The target is a bacterial anthranilate phosphoribosyltransferase, an enzyme of tryptophan biosynthesis, and the sequence here may be just one domain of it. The site is mostly helical, mixing hydrophobic side chains with glutamates and arginines.

Target sequence: MARRVEATNPREVQLLRSMRAMTAAEGSALLDAMRALIEGRSIEDTATDFFIRCGRTPEEARIEARGVVTTVQEMQS

Starting antibody Fv: VH: EVQLVQSGAEVKKPGASVKVSCKASGYLFILYDYHWVRQAPGQGLEWIGGIDLFNDETFYRRKFQGRVTMTADTSTSTVYMELSSLRSEDTAVYYCARSLSFGTPVIGYWGQGTLVTVSS VL: DVQVTQSPSSLSASVGDRVTITCRSSQSVLYSNGYTYLSWYLHKPGKAPQLLIYEVSNRFSGVPDRFSGSGSGTDFTLTISSLQPEDFATYYCQQSNRYTSTFGQGTKVEIK

Predicted starting complex, target first:
Amino acid sequence: MARRVEATNPREVQLLRSMRAMTAAEGSALLDAMRALIEGRSIEDTATDFFIRCGRTPEEARIEARGVVTTVQEMQS
Amino acid sequence: EVQLVQSGAEVKKPGASVKVSCKASGYLFILYDYHWVRQAPGQGLEWIGGIDLFNDETFYRRKFQGRVTMTADTSTSTVYMELSSLRSEDTAVYYCARSLSFGTPVIGYWGQGTLVTVSS
Amino acid sequence: DVQVTQSPSSLSASVGDRVTITCRSSQSVLYSNGYTYLSWYLHKPGKAPQLLIYEVSNRFSGVPDRFSGSGSGTDFTLTISSLQPEDFATYYCQQSNRYTSTFGQGTKVEIK
């Protein structure tokens, strides 16, 4: 159980590297965003809130959130 | 607020190397692409290459392949460009830049520039 | 591999003039996700370049509405509807994809 450690999917490897490079504050914001998605909140609203919490203005956060949405759409195609 | 602060001007002789640093401020350093663009005297902007920290990939314009290396240090939120085998035509202002947002190749934010002078 | 050519290379204009700059790419700039990453920058001597327009027609934060972008396929246009004193600068278009980025050669807008 404690041995599900090796990421074999390139996206999982990238995610793990990204998480290790985050500050504690950024990591906390990411965990909150994950909870919001599990609770059924929209990707766009969740990403917007995440970026605002990470110090973006509302306008900057909307632009960032669109980047997240388009990236997710690309992954699904 | 996104800010990119570059290291100071450099004077080099032909054949030497230069390493320019670019410290990014703000959260989420690793989510973005960082680009290097130069402007030689009397010339336009020329894209050198970039580093995609999220995907851990580098991309160099063919003209610079083999002479340029781009790296990053996540502990200091700093990206670097090293250009080797310098020639006089490499004299230019070198800009670092960050992508506009996550998931886009568009450059959105620019550093102040670093003058690199290559002369005998 | 994409070549980007701006027209004109320079122009002289007066405050209040309408200015049009064109950008042509050697191949379609439509990205695989359906977006066109064609952007425009303003550059003054001694200053860093500034983003004006991204994704063909979107004004960046704080950019005055006298700046507009349009186009599709291989042909794109930046328009300044009423030139202001602070608009005398060199303008660059840029085409980007995942692997490369290409700037046009620039258009210098000078006071007449």

Every structure and binding effect here is computed rather than measured. H: and L: mark the binder's heavy and light chains, and residues without a prefix belong to the target. Numbering is sequential along each chain, and the CDRs are the antibody's binding loops. Each variant is made from the running best, initially the starting design, which cannot be placed confidently on the target.

True or false: the variant with H:Arg98 to Tyr, L:Tyr31 to Lys and L:Tyr54 to Trp binds less tightly than the running best.

Prediction: True, it binds less tightly. The mutations remove a positive charge from CDR-H3, add one to CDR-L1 and enlarge a framework aromatic. Neither design has a reliable pose, so contacts cannot explain the loss.

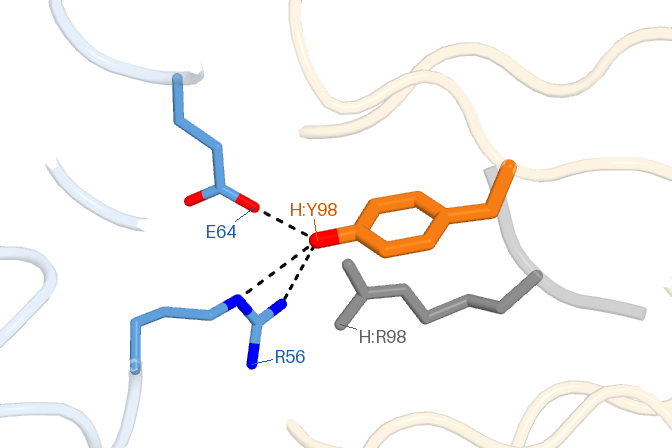
H:Arg98 to Tyr with Arg56 and Glu64, showing the old side chain in gray, the new one in orange and target residues in blue. Dashes in these pictures mark polar contacts in a single prediction; the text goes by what most predictions agree on, which may be fewer bonds.

Assess whether the variant with H:Leu28 to Phe and H:Asn55 to Tyr is likely to gain or lose affinity.

Prediction: Likely to lose affinity. Aromatic rings in CDR-H1 and CDR-H2 offer more surface to bury, but the binder's placement remains uncertain, and so does the cause.

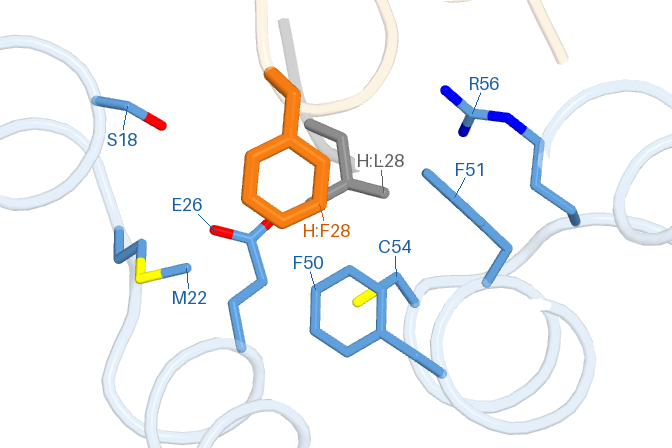
H:Leu28 to Phe, with Met22, Phe50, Phe51 and Cys54.

Where does the variant with H:Asn55 to Tyr and L:Tyr35 to Ala stand relative to the running best?

Prediction: Behind it. The same CDR-H2 tyrosine now accompanies the removal of a CDR-L1 ring, again without a dependable pose. The tyrosine may be unwelcome, but neither variant tests it alone.

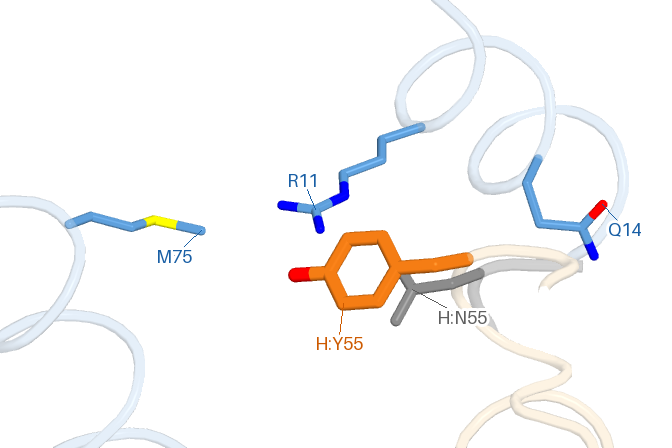
H:Asn55 to Tyr, with Arg11, Gln14 and Met75.

Weaker or stronger: the binder with H:Tyr32 to Gln, H:Ser101 to Asn and L:Tyr54 to Met?

Prediction: Weaker. Flexible side chains replace rings in CDR-H1 and the light framework, while a small CDR-H3 residue grows. There is still no trustworthy interface to interpret.

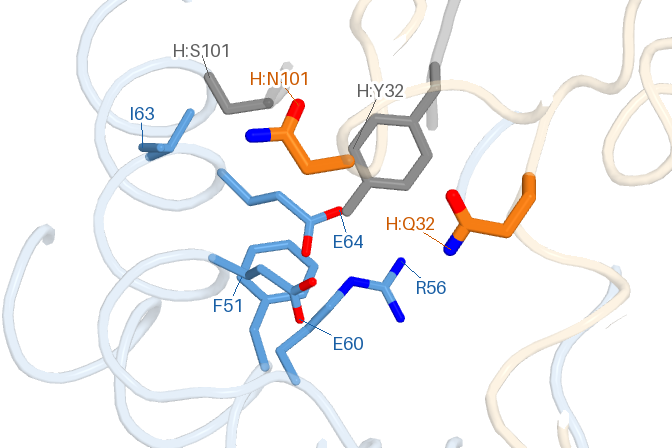
H:Ser101 to Asn and H:Tyr32 to Gln, with Arg56, Ile63 and Glu64.

Should the variant with H:Tyr27 to Asn and H:Phe102 to Ile be considered a downgrade from the running best?

Prediction: No, an upgrade, and both mutations are carried forward. A confident pose now emerges. In CDR-H1, H:Asn27 rests against Glu26 and hydrogen-bonds to Glu26, Arg56 and the backbone of Cys54. An amide can both donate and accept hydrogen bonds, which plausibly suits these oppositely charged neighbours. In CDR-H3, H:Ile102 lies against Val68 while its backbone hydrogen-bonds to Glu64. Either mutation, or both, could account for the gain.

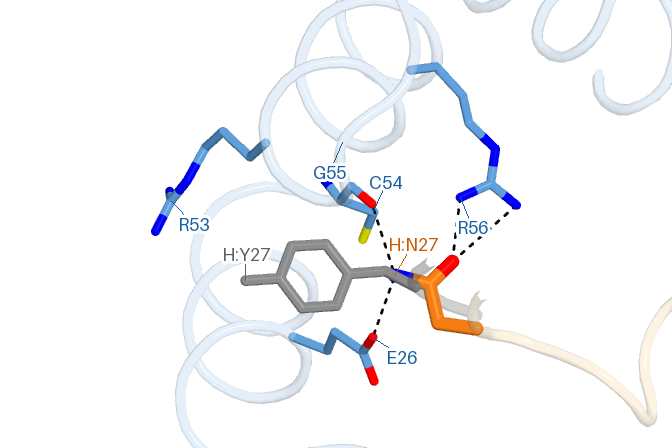
H:Tyr27 to Asn, with Glu26, Cys54 and Arg56.

True or false: the variant with H:Arg98 to Leu and L:Tyr35 to Trp binds less tightly than the running best.

Prediction: True, far less tightly. In the running best, H:Arg98 forms a salt bridge with Glu64 despite the nearby positive charge of Arg56, and L:Tyr35 leans on Thr70. Leucine cannot supply that bridge, and tryptophan may fit poorly, though the variant has no reliable pose to confirm either explanation.

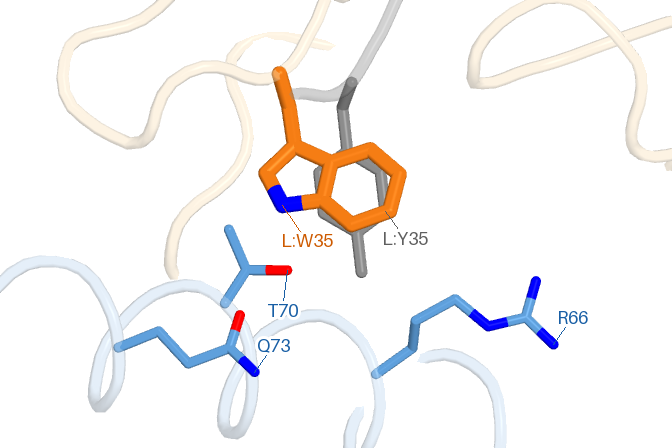
L:Tyr35 to Trp, with Arg66, Thr70 and Gln73.

Assess whether the variant with H:Leu28 to Tyr and L:Ser61 to Thr is likely to gain or lose affinity.

Prediction: Likely to lose a great deal, and the pose becomes uncertain. H:Leu28 normally nestles against Phe50, Phe51 and Cys54, a hydrophobic patch where a larger ring with a polar tip may not fit. In CDR-L2, L:Ser61 touches and hydrogen-bonds to Glu59. Threonine keeps the hydroxyl, but its added methyl could disturb the geometry.

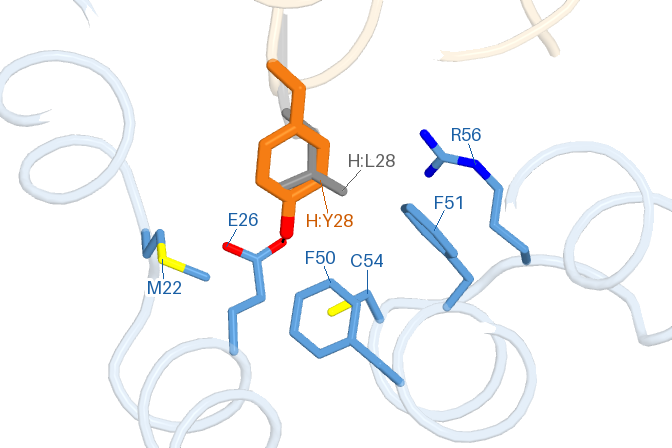
H:Leu28 to Tyr, with Phe50, Phe51 and Cys54.

Where does the variant with H:Tyr109 to Arg and L:Tyr54 to Phe stand relative to the running best?

Prediction: Behind it, with no convincing placement. Beforehand, H:Tyr109 in CDR-H3 only grazes Glu60, and L:Tyr54 only brushes Ile63. Such faint contacts do not explain the loss, but introducing arginine near a glutamate evidently guarantees no gain.

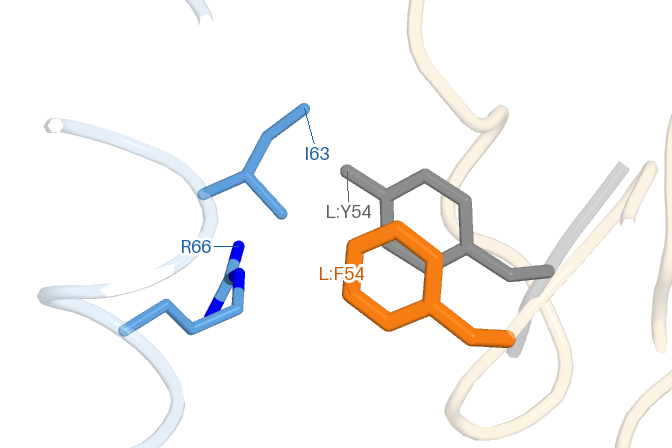
L:Tyr54 to Phe, with Ile63 and Arg66.

Weaker or stronger: the binder with H:Asn55 to Trp and H:Arg98 to Asp?

Prediction: Weaker, and its position is unresolved. Tryptophan replaces an amide that hydrogen-bonds to Arg11. Aspartate reverses the charge that pairs with Glu64, so any attraction to Arg56 may be outweighed by repulsion from that glutamate.

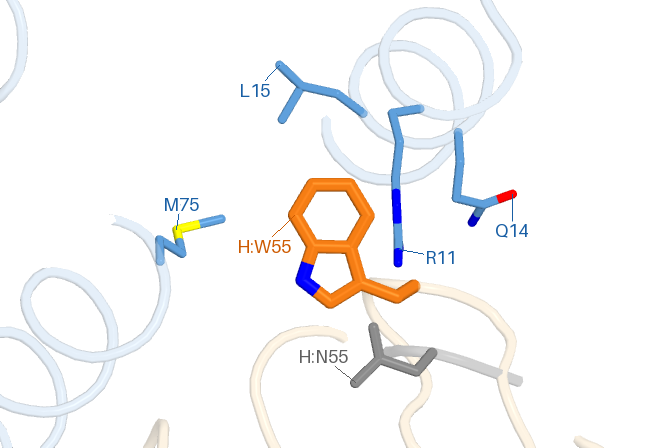
H:Asn55 to Trp, with Arg11, Gln14 and Leu15.

Should the variant with H:Asp56 to Glu, L:Tyr31 to Arg and L:Tyr35 to Asp be considered a downgrade?

Prediction: No, essentially a lateral move, and the running best stays. In CDR-H2, H:Asp56 hardly reaches Gln14, whereas the longer glutamate forms a salt bridge with Arg17. L:Arg31 turns a glancing contact with Glu74 into a salt bridge, and L:Asn58 gains a hydrogen bond to Arg66. However, L:Asp35 gives up most of the tyrosine's packing against Thr70. That loss, and the cost of stripping water from charges, may cancel the gains.

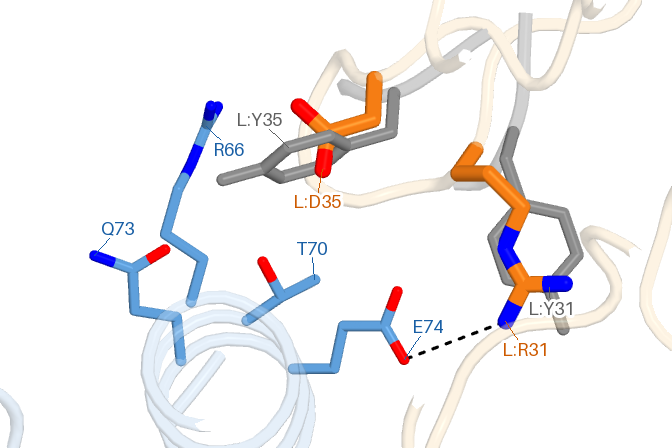
L:Tyr35 to Asp and L:Tyr31 to Arg, with Arg66, Thr70 and Glu74.

True or false: the variant with H:Arg98 to Gln, L:Tyr35 to Asn and L:Glu55 to Val binds less tightly than the running best.

Prediction: True, by a wide margin, and no clear pose remains. Neutral replacements cannot keep the salt bridges from H:Arg98 to Glu64 and from L:Glu55, in CDR-L2, to Arg66. The ring against Thr70 also goes, so the damage cannot be assigned to any single mutation.

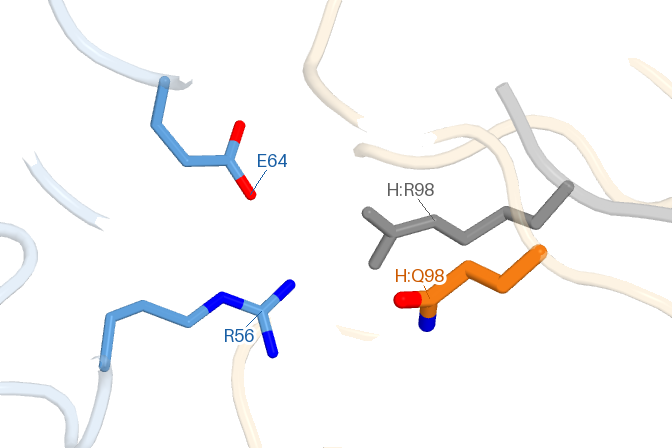
H:Arg98 to Gln, with Arg56 and Glu64.

Assess whether the variant with H:Leu28 to Tyr and L:Tyr35 to Trp is likely to gain or lose affinity.

Prediction: Likely to lose heavily. Larger side chains replace those meeting the Phe50, Phe51 and Cys54 patch and Thr70, and the binder can no longer be placed reliably. Each mutation has already appeared in a large loss with another partner, which casts suspicion on both without isolating either.

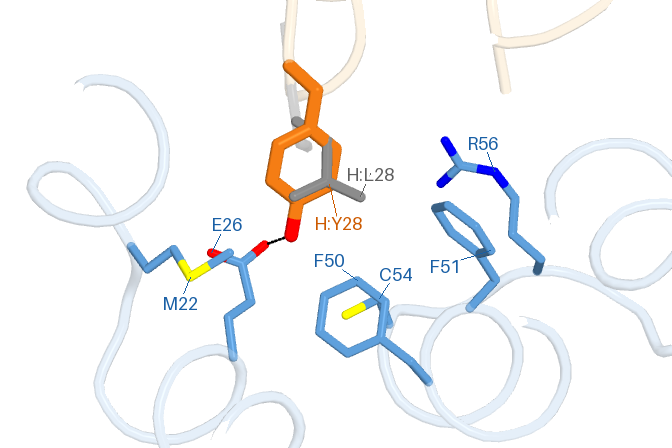
H:Leu28 to Tyr, with Met22, Phe50, Phe51 and Cys54.

Where does the variant with H:Leu28 to Arg and L:Ser61 to His stand relative to the running best?

Prediction: Far behind it, without a dependable pose. Arginine would bring a charge to leucine's hydrophobic patch, near the likewise positive Arg56. Histidine puts a ring in place of the small hydroxyl that bonds to Glu59. Both are plausible mismatches.

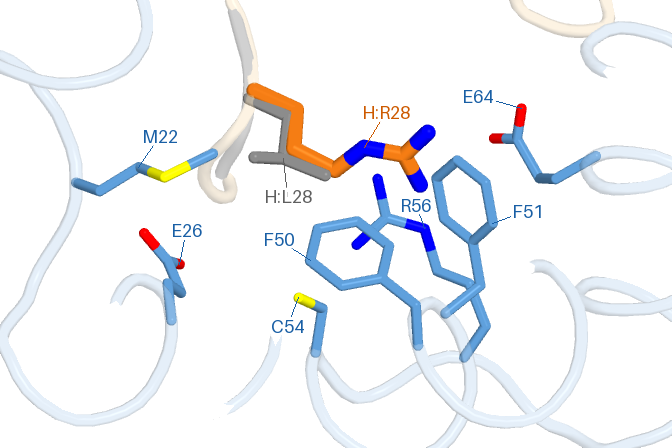
H:Leu28 to Arg, laid onto the earlier design's pose, with Phe50, Phe51, Cys54 and Arg56.

Weaker or stronger: the binder with H:Ser101 to Ala and L:Phe60 to Lys?

Prediction: Stronger, and this becomes the running best. H:Ala101 sits against Ile63 and Glu64 as serine does, perhaps avoiding the cost of burying a hydroxyl. In CDR-L2, L:Lys60 abandons phenylalanine's contact with Ile63 and finds no lasting partner.

Elsewhere, H:Phe54 settles against Arg11, and L:Tyr35 gains packing and a hydrogen bond with Arg66. Meanwhile H:Arg98 loses its bridge to Glu64, H:Leu100 its packing against Ile63, and L:Asn33 its hydrogen bond to Glu74. The benefit may lie in this wider rearrangement, and neither mutation earns sole credit.

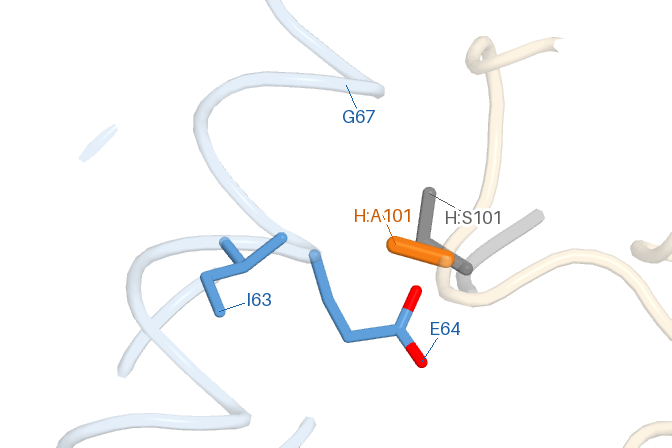
H:Ser101 to Ala, with Ile63, Glu64 and Gly67.

Should the variant with H:Tyr109 to Pro, L:Tyr54 to Phe and L:Ser61 to Thr be considered a downgrade?

Prediction: Yes, a severe one, leaving the pose in doubt. In the running best, L:Tyr54 now packs against Ile63, while H:Tyr109 and L:Ser61 merely skim Glu60 and Glu59, respectively. Phenylalanine keeps the ring, so these contacts explain little. Proline may distort the base of CDR-H3, and both light-chain mutations also appear in earlier losses.

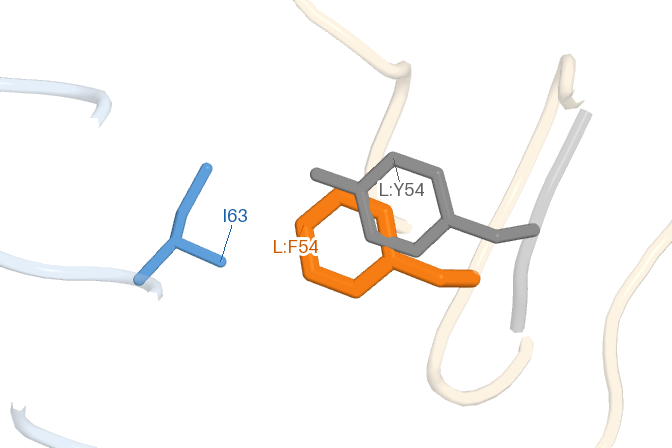
L:Tyr54 to Phe, with Ile63.

True or false: the variant with H:Asn27 to Phe, H:Tyr32 to Asn and H:Ile102 to Phe binds less tightly than the running best.

Prediction: True, much less tightly, and the pose shifts. H:Phe27 touches Glu26 and Cys54 but cannot reproduce asparagine's hydrogen bonds. H:Asn32 keeps tyrosine's bond to Arg56 while losing its bond and packing with Glu64. H:Phe102 retains the backbone bond to Glu64, but lies against that residue instead of Phe51, isoleucine's current partner. Although H:Leu100 regains Ile63, this probably cannot offset the lost polar network and hydrophobic fit.

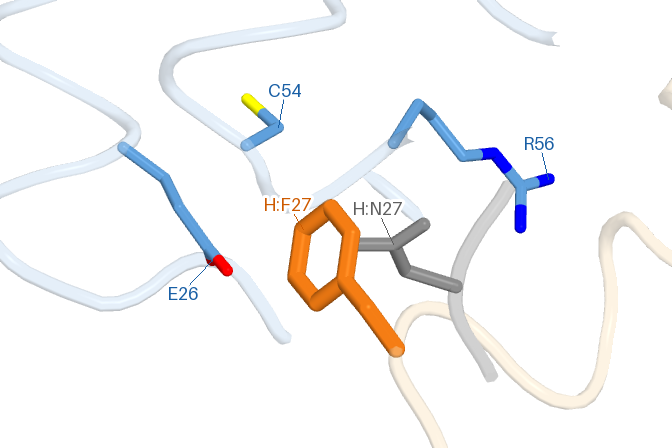
H:Asn27 to Phe, with Glu26, Cys54 and Arg56.

Assess whether the variant with H:Ile30 to Gly, H:Thr104 to Ser and L:Tyr99 to Arg is likely to gain or lose affinity.

Prediction: Likely to gain affinity, and all three mutations are kept. In CDR-H1, glycine surrenders most of isoleucine's contact with Gln14 and Ser18. The other positions, in CDR-H3 and CDR-L3, have no persistent target contact before or after. New packing appears elsewhere: H:Asp56 with Pro10, framework H:Thr74 with Arg17, and H:Leu100 with Ile63. The effect therefore seems indirect, perhaps through loops settling differently, and its source is not isolated.

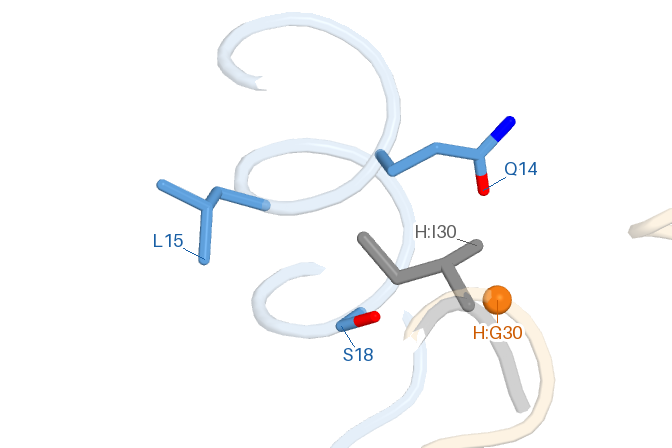
H:Ile30 to Gly, with Gln14, Leu15 and Ser18.

This variant is the overall best, predicted to bind far better than the start, with moderate confidence in its interface. It carries H:Tyr27 to Asn, H:Ile30 to Gly, H:Ser101 to Ala, H:Phe102 to Ile, H:Thr104 to Ser, L:Phe60 to Lys and L:Tyr99 to Arg.

Final sequence: VH: EVQLVQSGAEVKKPGASVKVSCKASGNLFGLYDYHWVRQAPGQGLEWIGGIDLFNDETFYRRKFQGRVTMTADTSTSTVYMELSSLRSEDTAVYYCARSLAIGSPVIGYWGQGTLVTVSS VL: DVQVTQSPSSLSASVGDRVTITCRSSQSVLYSNGYTYLSWYLHKPGKAPQLLIYEVSNRKSGVPDRFSGSGSGTDFTLTISSLQPEDFATYYCQQSNRRTSTFGQGTKVEIK

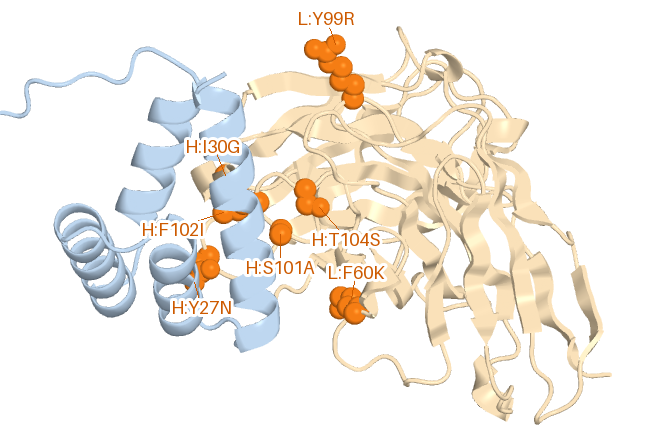
The whole final complex, with the target in pale blue, the binder in pale orange and side chains that differ from the start as orange spheres.

For this target, the predictions favor hydrogen-bonding groups beside compact hydrophobic ones. The polar core has a small amide, H:Asn27, serving Glu26, Arg56 and the Cys54 backbone, and H:Tyr32 spanning Arg56 and Glu64. Positive H:Arg98 again bridges to Glu64 in the final model. Aliphatic H:Leu28 and H:Ile102 cover Phe51, while H:Leu100, small H:Ala101 and aromatic L:Tyr54 meet Ile63.

Around this core, the models favor keeping H:Phe54 against Arg11 and Leu15, the H:Asn55 amide at Arg11, and L:Tyr35 against Arg66 and Thr70. Complementary charges pair L:Glu55 with Arg66 and L:Arg98 with Glu74. Because the mutations come in groups, the warnings are inferences: avoid aromatics in place of H:Asn27 or H:Ile102, bulk or charge in place of H:Leu28, shortening H:Tyr32, and removing the positive charge of H:Arg98. Extra salt bridges at the rim bring no predicted gain when they come with lost packing.